Mutational analysis of a minibinder against a reactive intermediate/imine deaminase

An arginine projects from one helix of the target, a turn away from a histidine, offering both a positive charge and a long aliphatic stem. The target is a reactive intermediate/imine deaminase from Pseudomonadota, and the binder is an 83-residue helical minibinder. All structures and effects on binding described here are computed predictions, not measurements.

Target sequence: MNKLEALSSQSAAPAVGPYSQGIIAGDFLYVSGQLPSSHDGSPVPDGIGAQTRLVLHNIEAIAREAGCTLADLAKLTVFMTDLSKLESVNEAMASMLNKPYPARSTVQVTALPKSSQIEIDAVLKLADKGE

Starting binder sequence: MRRRRRLRRVRYETGLNLLKYLKKKVKKNEEMAKLLERIIELYEKRGGAERYYEALLRLSAYEDEPPETMKKALEEVLREFEQ

Folding the sequences together gives this model.
């Protein structure tokens, strides 16, 4: 079992470079950094809270291809261009996640792709195949 | 079947969390609070349907809009739920 399996979802932004939306490796799904882009080209919402919810929705769309939900999140890495907005991000996450919450790192960066304010990557624990 | 049922259940619970959050956001506006209570009642009755969850996600994008705009979004979502 040394094979990596790539996943893609039509409900998340397509990969536009040398990366996969998701990769299964062992017991884990690794989800590429997601931006607050809609799969249908809808405008990015103005508020960071709405952007955070959209990013989580995009992660969930990719996770569904592996039979996972946001309840399977093990780790989130949050990249922001302005940490002063962190409380709004926390509120948005609490509005969409259930306990136990995933492990998390949050860092401020100089810039993100497409001039985004937030990007989140994720690691999820695959559901057991047992019955 | 088991995966689809689990996905539906967790998404339903996420929608409930989102509604609880929105309830706090609108609680000081009586008209919006009543609209949201009706949305919550219908969501709980019909939970699990993907279109309802996505409608709530769209609704949440209006959380920082002026009250008139948010009220209009609530009315539109309620109409979707009532169909």
């Amino acid at each position: 079992m040394n094979k990596l399996e790539a996943l893609s979802s039509q409900s998340a932004a397509p990969a536009v470079g040398p990366y996969s939306q998701g990769i299964i490796a062992g017991d884990f799904l690794y989800v590429s950094g997601q931006l607050p882009s809609s799969h249908d080209g809808s405008p990015v919402p103005d508020g960071i809270g709405a952007q955070t919810r959209l990013v989580l929705h995009n992660i969930e769309a990719i996770a569904r291809e592996a039979g996972c939900t946001l309840a399977d999140l093990a780790k989130l890495t949050v990249f922001m261009t302005d940490l002063s907005k962190l409380e709004s991000v926390n509120e948005a996450m609490a509005s969409m996640l259930n306990k136990p919450y995933p492990a998390r790192s949050t860092v401020q960066v100089t810039a993100l792709p497409k001039s985004s304010q937030i990007e989140i990557d994720a690691v999820l624990k695959l559901a057991d195949k047992g019955e | 079947m088991r995966r689809r049922r689990r996905l539906r259940r967790v998404r339903y619970e996420t929608g409930l969390n989102l509604l609880k959050y929105l309830k706090k956001k609108v609680k000081k506006n009586e008209e919006m609070a009543k609209l949201l209570e009706r949305i919550i009642e219908l969501y709980e009755k019909r939970g699990g349907a993907e279109r309802y969850y996505e409608a709530l996600l769209r609704l949440s994008a209006y959380e920082d809009e002026p009250p008139e705009t948010m009220k209009k979004a609530l009315e539109e979502v309620l109409r979707e739920f009532e169909q």

Binder helix 3 faces that pair, target Arg53 and His57, while helix 1 runs from the target's Gly67 loop past Glu60 and Arg64 to Met96 and Asn98. Each step mutates the incumbent, the best binder so far.

Step 1 combines p.Arg11Glu, p.Asn17Tyr and p.Ser60Glu. In helix 1, Arg11 forms a salt bridge with target Glu60 and Asn17 hydrogen-bonds to target Asn98; in helix 3, Ser60 rests against target Arg53. The variant is predicted to bind more weakly than the incumbent and is dropped. It cannot be placed reliably on the target. Repulsion between the new Glu11 and target Glu60 is plausible, but no mutation is isolated.

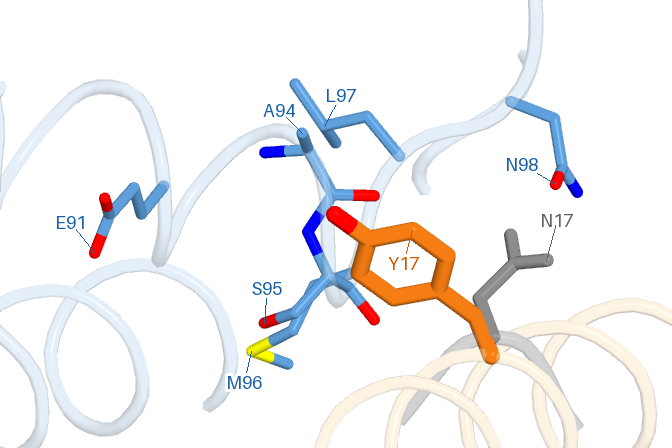
The p.Asn17Tyr mutation overlaid on the incumbent's pose, with the old side chain gray, the new one orange, and target residues including Ser95 and Asn98 blue. These views use one predicted model apiece and draw its polar contacts as dashes; the text follows the consensus of the predictions, so the two can differ.

Step 2 makes p.Glu63Val in a binder loop, where the glutamate pairs with target Arg53. The mutation is a predicted loss for binding. The variant's pose is uncertain, but valine cannot form a salt bridge, which suggests that the charge pair helps anchor the starting design.

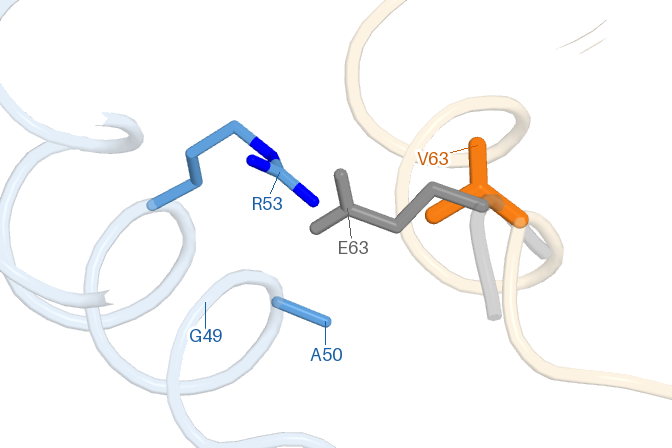
The p.Glu63Val mutation beside target Gly49, Ala50 and Arg53.

Step 3 introduces p.Thr14Leu, p.Tyr21Glu and p.Leu57Gln. In helix 1, Thr14 contacts target Met96 and Tyr21 contacts target Ser95; Leu57 in helix 3 lies among target Arg53, His57 and Met96. In modelled binding, the advantage goes to the incumbent. No dependable pose emerges. Placing polar groups on this largely nonpolar contact may be costly, as may the extra bulk at position 14.

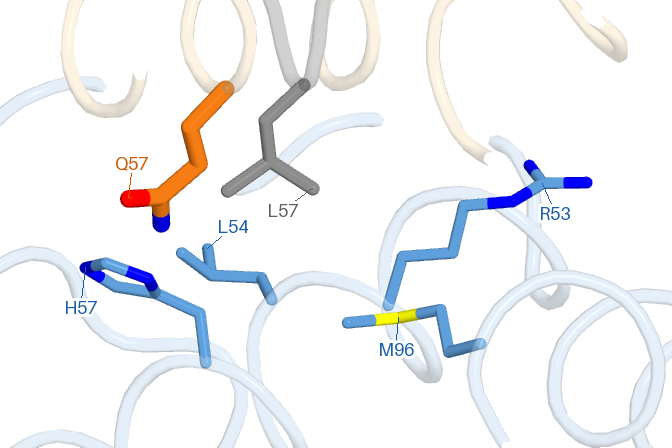
The p.Leu57Gln mutation among target Arg53, His57 and Met96.

Step 4 applies p.Leu57Ile alone to the leucine that meets target Arg53, His57 and Met96. The variant is expected to bind on par with the incumbent, which stays. Isoleucine keeps the His57 and Met96 contacts but loses Arg53, while binder Glu54 and Glu63 gain hydrogen bonds to target His57 and the Ala50 backbone, respectively. A similarly sized hydrophobic residue appears acceptable here.

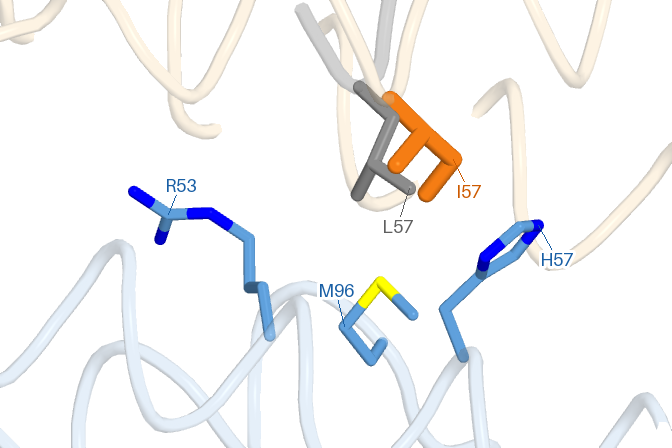
The p.Leu57Ile mutation with target Arg53, His57 and Met96.

Step 5 alters helix 1 with p.Arg6His, p.Glu13Gln and p.Leu18Trp. Arg6 bonds to the target's Gly67 backbone and pairs with its Asp72, while Glu13 grazes target Asn98. Leu18 touches target Arg53 and shares a backbone hydrogen bond with target Ser95. Together the mutations are a computed loss for binding, and the pose is unresolved. Histidine's shorter reach and lack of a stable charge could be responsible, as could tryptophan's bulk.

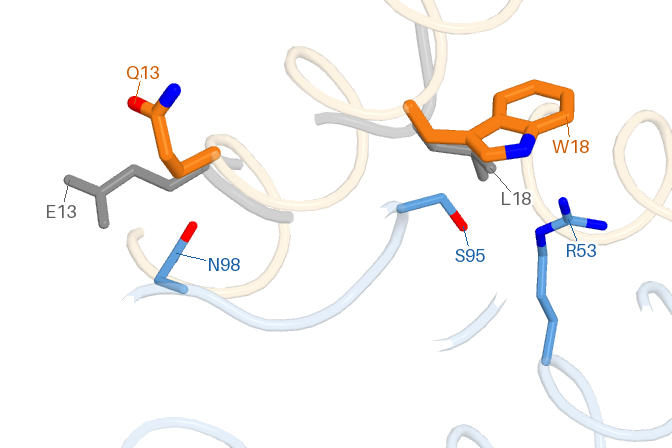
The p.Leu18Trp and p.Glu13Gln mutations overlaid on the incumbent's pose, near target Arg53, Ser95 and Asn98.

Step 6 combines p.Arg3Leu, p.Leu18Asp and p.Leu57Trp. Arg3, early in helix 1, lies against target Gly67, and both leucines border target Arg53. The predicted binding comparison favors the incumbent. The variant has no credible placement, so the cause is conjectural: aspartate removes nonpolar surface, and tryptophan may overfill a space that accepts leucine or isoleucine.

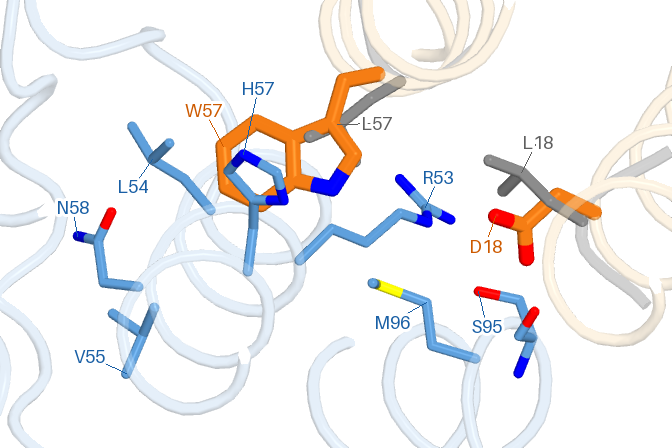
The p.Leu57Trp and p.Leu18Asp mutations overlaid on the incumbent's pose, near target Arg53, His57, Ser95 and Met96.

Step 7 makes p.Leu7Pro, p.Ala61Gly and p.Glu63Leu. Leu7 in helix 1 contacts target Arg64 and Thr69, Ala61 in helix 3 brushes target Ala50, and Glu63 pairs with target Arg53. This variant is expected to bind more weakly than the incumbent. Its contacts cannot be assigned, but proline and glycine both tend to destabilize helices, and leucine forfeits the salt bridge.

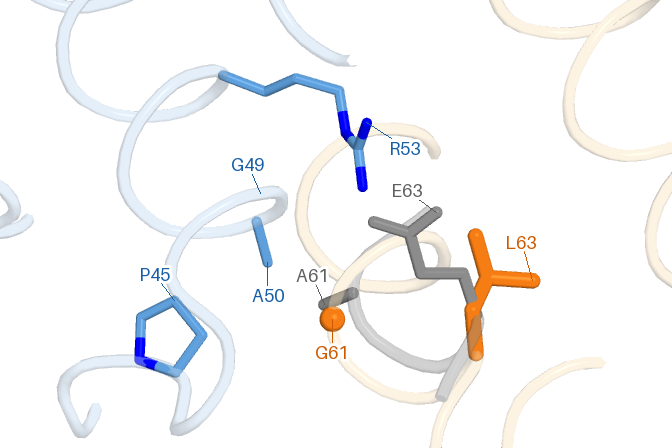
The p.Glu63Leu and p.Ala61Gly mutations near target Gly49, Ala50 and Arg53.

Step 8 introduces p.Val10Leu, p.Glu63Asp and p.Asp64Glu. Val10 in helix 1 sits against target Thr69 and Ala71, Glu63 reaches target Arg53, and the binder's Asp64 has no persistent partner. The set is a predicted loss for binding, with no settled pose. All charges are conserved, so geometry is the likelier cause: leucine may be too large, or aspartate too short.

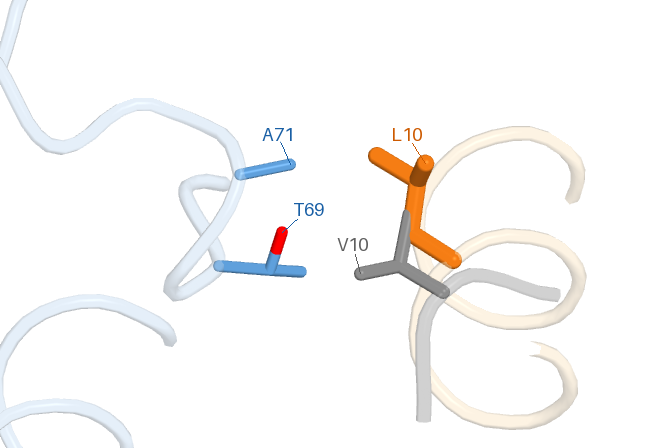
The p.Val10Leu mutation facing target Thr69 and Ala71.

Step 9 combines p.Arg11His, p.Asn17Ser and p.Glu63Ala, replacing the polar partners of target Glu60, Asn98 and Arg53, respectively. On computed binding, the incumbent has the advantage. The variant's position is poorly defined. Every replacement is shorter than the original and may leave its partner unsatisfied, although the effects cannot be separated.

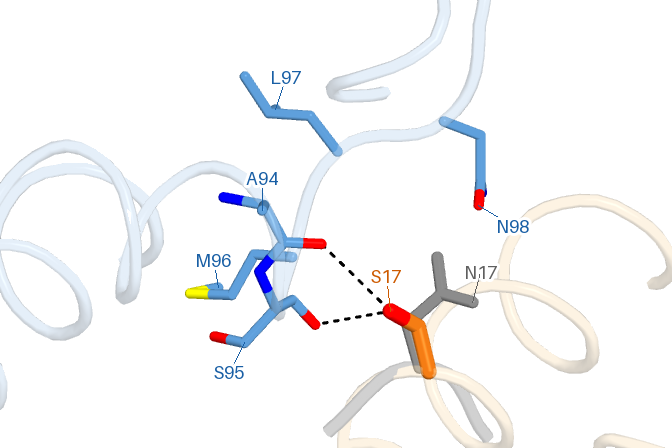
The p.Asn17Ser mutation beside the target segment from Ala94 to Asn98.

Step 10 applies p.Arg11Tyr, p.Leu18Tyr and p.Ser60Asp. Arg11 pairs with target Glu60, while binder Leu18 and Ser60 both touch target Arg53. The variant is predicted to show weaker binding than the incumbent. No reliable complex is obtained; the missing positive charge and the added aromatic bulk are both possible causes.

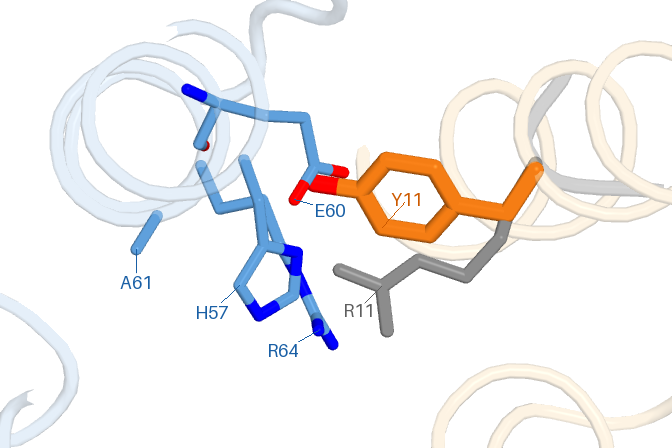
The p.Arg11Tyr mutation overlaid on the incumbent's pose, near target His57, Glu60 and Arg64.

Step 11 joins p.Arg11Tyr with p.Arg2Ser and p.Ala61Gly. Besides the Arg11 salt bridge, this affects a hydrogen bond from binder Arg2 to the target's Gly130 backbone and a faint contact between Ala61 and target Ala50. The combination is a modelled loss for binding, again without a trustworthy pose. Replacement of Arg11 recurs among the losses, but always alongside other mutations.

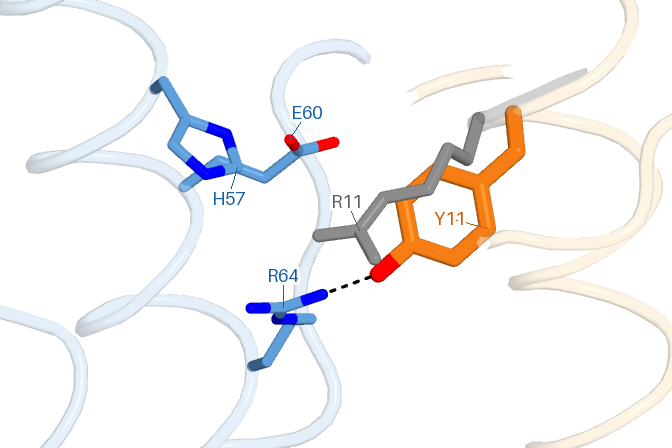
The p.Arg11Tyr mutation with target His57, Glu60 and Arg64.

Step 12 makes p.Leu42Ile in helix 2, where the leucine has no lasting contact with the target. Predicted binding is a tie, and the starting design remains the incumbent. Isoleucine likewise stays off the interface, which probably explains the result. Binder Thr14 gains a hydrogen bond to the target's Met96 backbone and Asn17 meets target Ser95, without evident benefit.

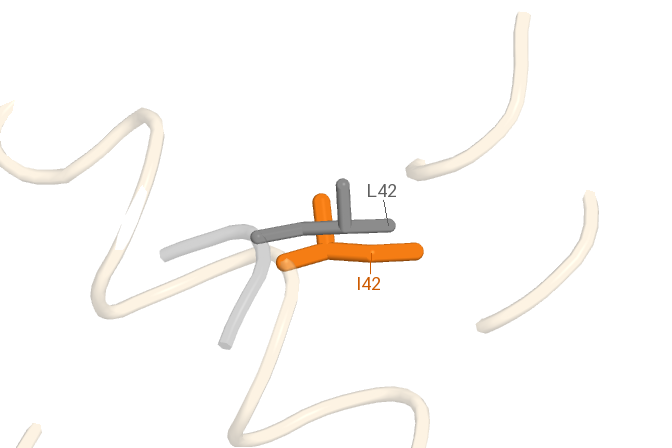
The p.Leu42Ile mutation, with no target residue near enough to draw.

Step 13 introduces p.Val10Gly, removing the side chain that sits against target Thr69 and Ala71. The variant is predicted to bind far more strongly than the incumbent, and it takes over. Gly10 only skims Thr69, but binder Leu7 gains a backbone hydrogen bond with target Arg64 and a contact with target Gly67. Binder Tyr53 now hydrogen-bonds to target His57, and binder Glu65 no longer lies near the like-charged target Asp46. Valine may have held helix 1 away from the target loop, a reading consistent with the leucine variant in step 8.

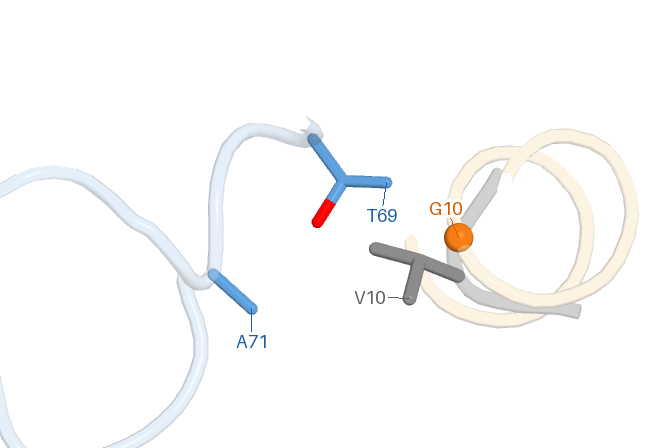
The p.Val10Gly mutation facing target Thr69 and Ala71.

Step 14 adds p.Glu50Leu, p.Asp64Asn and p.Lys72Arg to the Gly10 design. Glu50 in helix 3 forms a salt bridge with target Arg64, whereas binder Asp64 and Lys72 make no consistent contact. The set is a predicted loss for binding and is discarded. Leu50 only grazes target His57. Contacts also shift elsewhere: binder Leu18 trades target Met96 for Arg53, and Arg11 loses its close packing with target Glu60. The broken Glu50 salt bridge is the likeliest cause, though it is not tested alone.

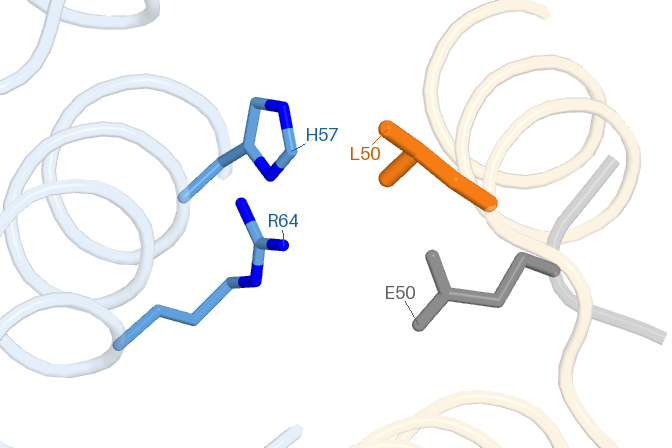
The p.Glu50Leu mutation near target His57 and Arg64.

Step 15 makes p.Arg11Trp alone. Arg11 lies along target Glu60 and Arg64, pairing with the first despite the like charge of the second. In computed binding, the incumbent wins by a wide margin. Tryptophan retains only the Arg64 contact, binder Leu7 loses its backbone hydrogen bond, and binder Tyr53 redirects its hydrogen bond from target His57 to Glu60. The salt bridge appears to outweigh the nearby repulsion, in keeping with every earlier replacement of Arg11.

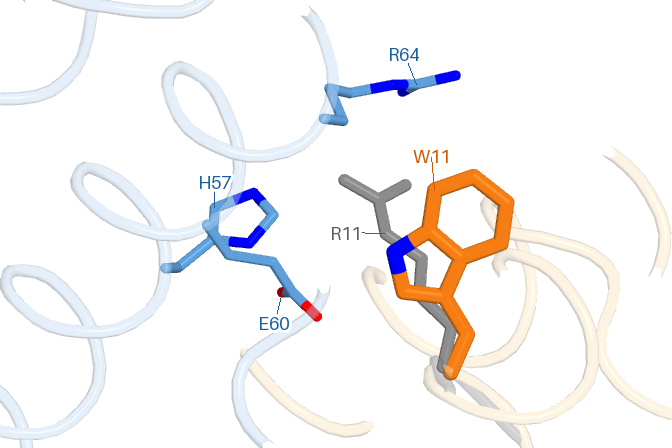
The p.Arg11Trp mutation with target His57, Glu60 and Arg64.

Step 16 combines p.Arg5Glu, p.Tyr21Phe and p.Met32Asp. In the incumbent, Tyr21 hydrogen-bonds to target Arg53 and lies against it and Ser95; binder Arg5 and Met32 have no stable target contact. The variant is expected to bind more strongly than the incumbent, and all three mutations are kept. Phe21 contacts target Arg53, Glu91 and Ser95, while Glu5 and Asp32 remain unengaged. Binder Lys25 gains a salt bridge with target Glu91, and Ser60 gains hydrogen bonds to target Arg53. Removing the hydroxyl may free Arg53 for Ser60, but the two charge changes could also contribute.

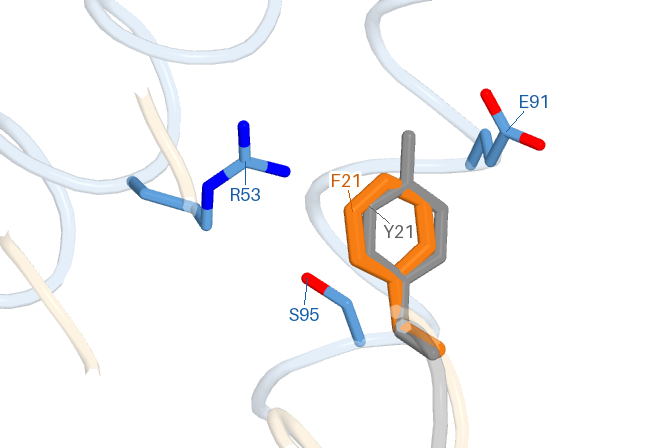
The p.Tyr21Phe mutation among target Arg53, Glu91 and Ser95.

The best design overall carries p.Arg5Glu, p.Val10Gly, p.Tyr21Phe and p.Met32Asp. It is predicted to bind far better than the starting design, through a confidently modelled interface.

Final binder sequence: MRRRERLRRGRYETGLNLLKFLKKKVKKNEEDAKLLERIIELYEKRGGAERYYEALLRLSAYEDEPPETMKKALEEVLREFEQ

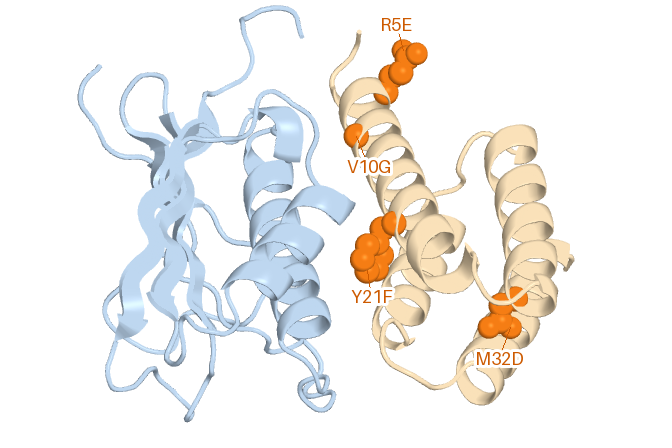
The final complex, with the target pale blue, the binder pale orange and side chains that differ from the start shown as orange spheres.

Against this target, the predictions favor a compact hydrophobic center ringed by complementary charges. Binder Thr14, Leu18 and Leu57 cover target Met96, and position 57 accepts leucine or isoleucine. Around them, the best-supported charges are Arg11 for target Glu60 and Glu63 for target Arg53. Arg6 for target Asp72 and an acid at position 50 also appear useful, though they are tested only in combinations. Binder Asn17, Tyr53 and Ser60 supply hydrogen bonds to target Asn98, His57 and Arg53, and Lys25 pairs with target Glu91.

The predictions also favor glycine at binder position 10, where helix 1 passes the target's Thr69 loop, and, less certainly, phenylalanine at position 21. They argue against bulk at position 10, aromatic replacements for Arg11 and loss of the Glu63 carboxylate. More tentatively, they disfavor proline in helix 1 and polar or oversized side chains at positions 18 and 57.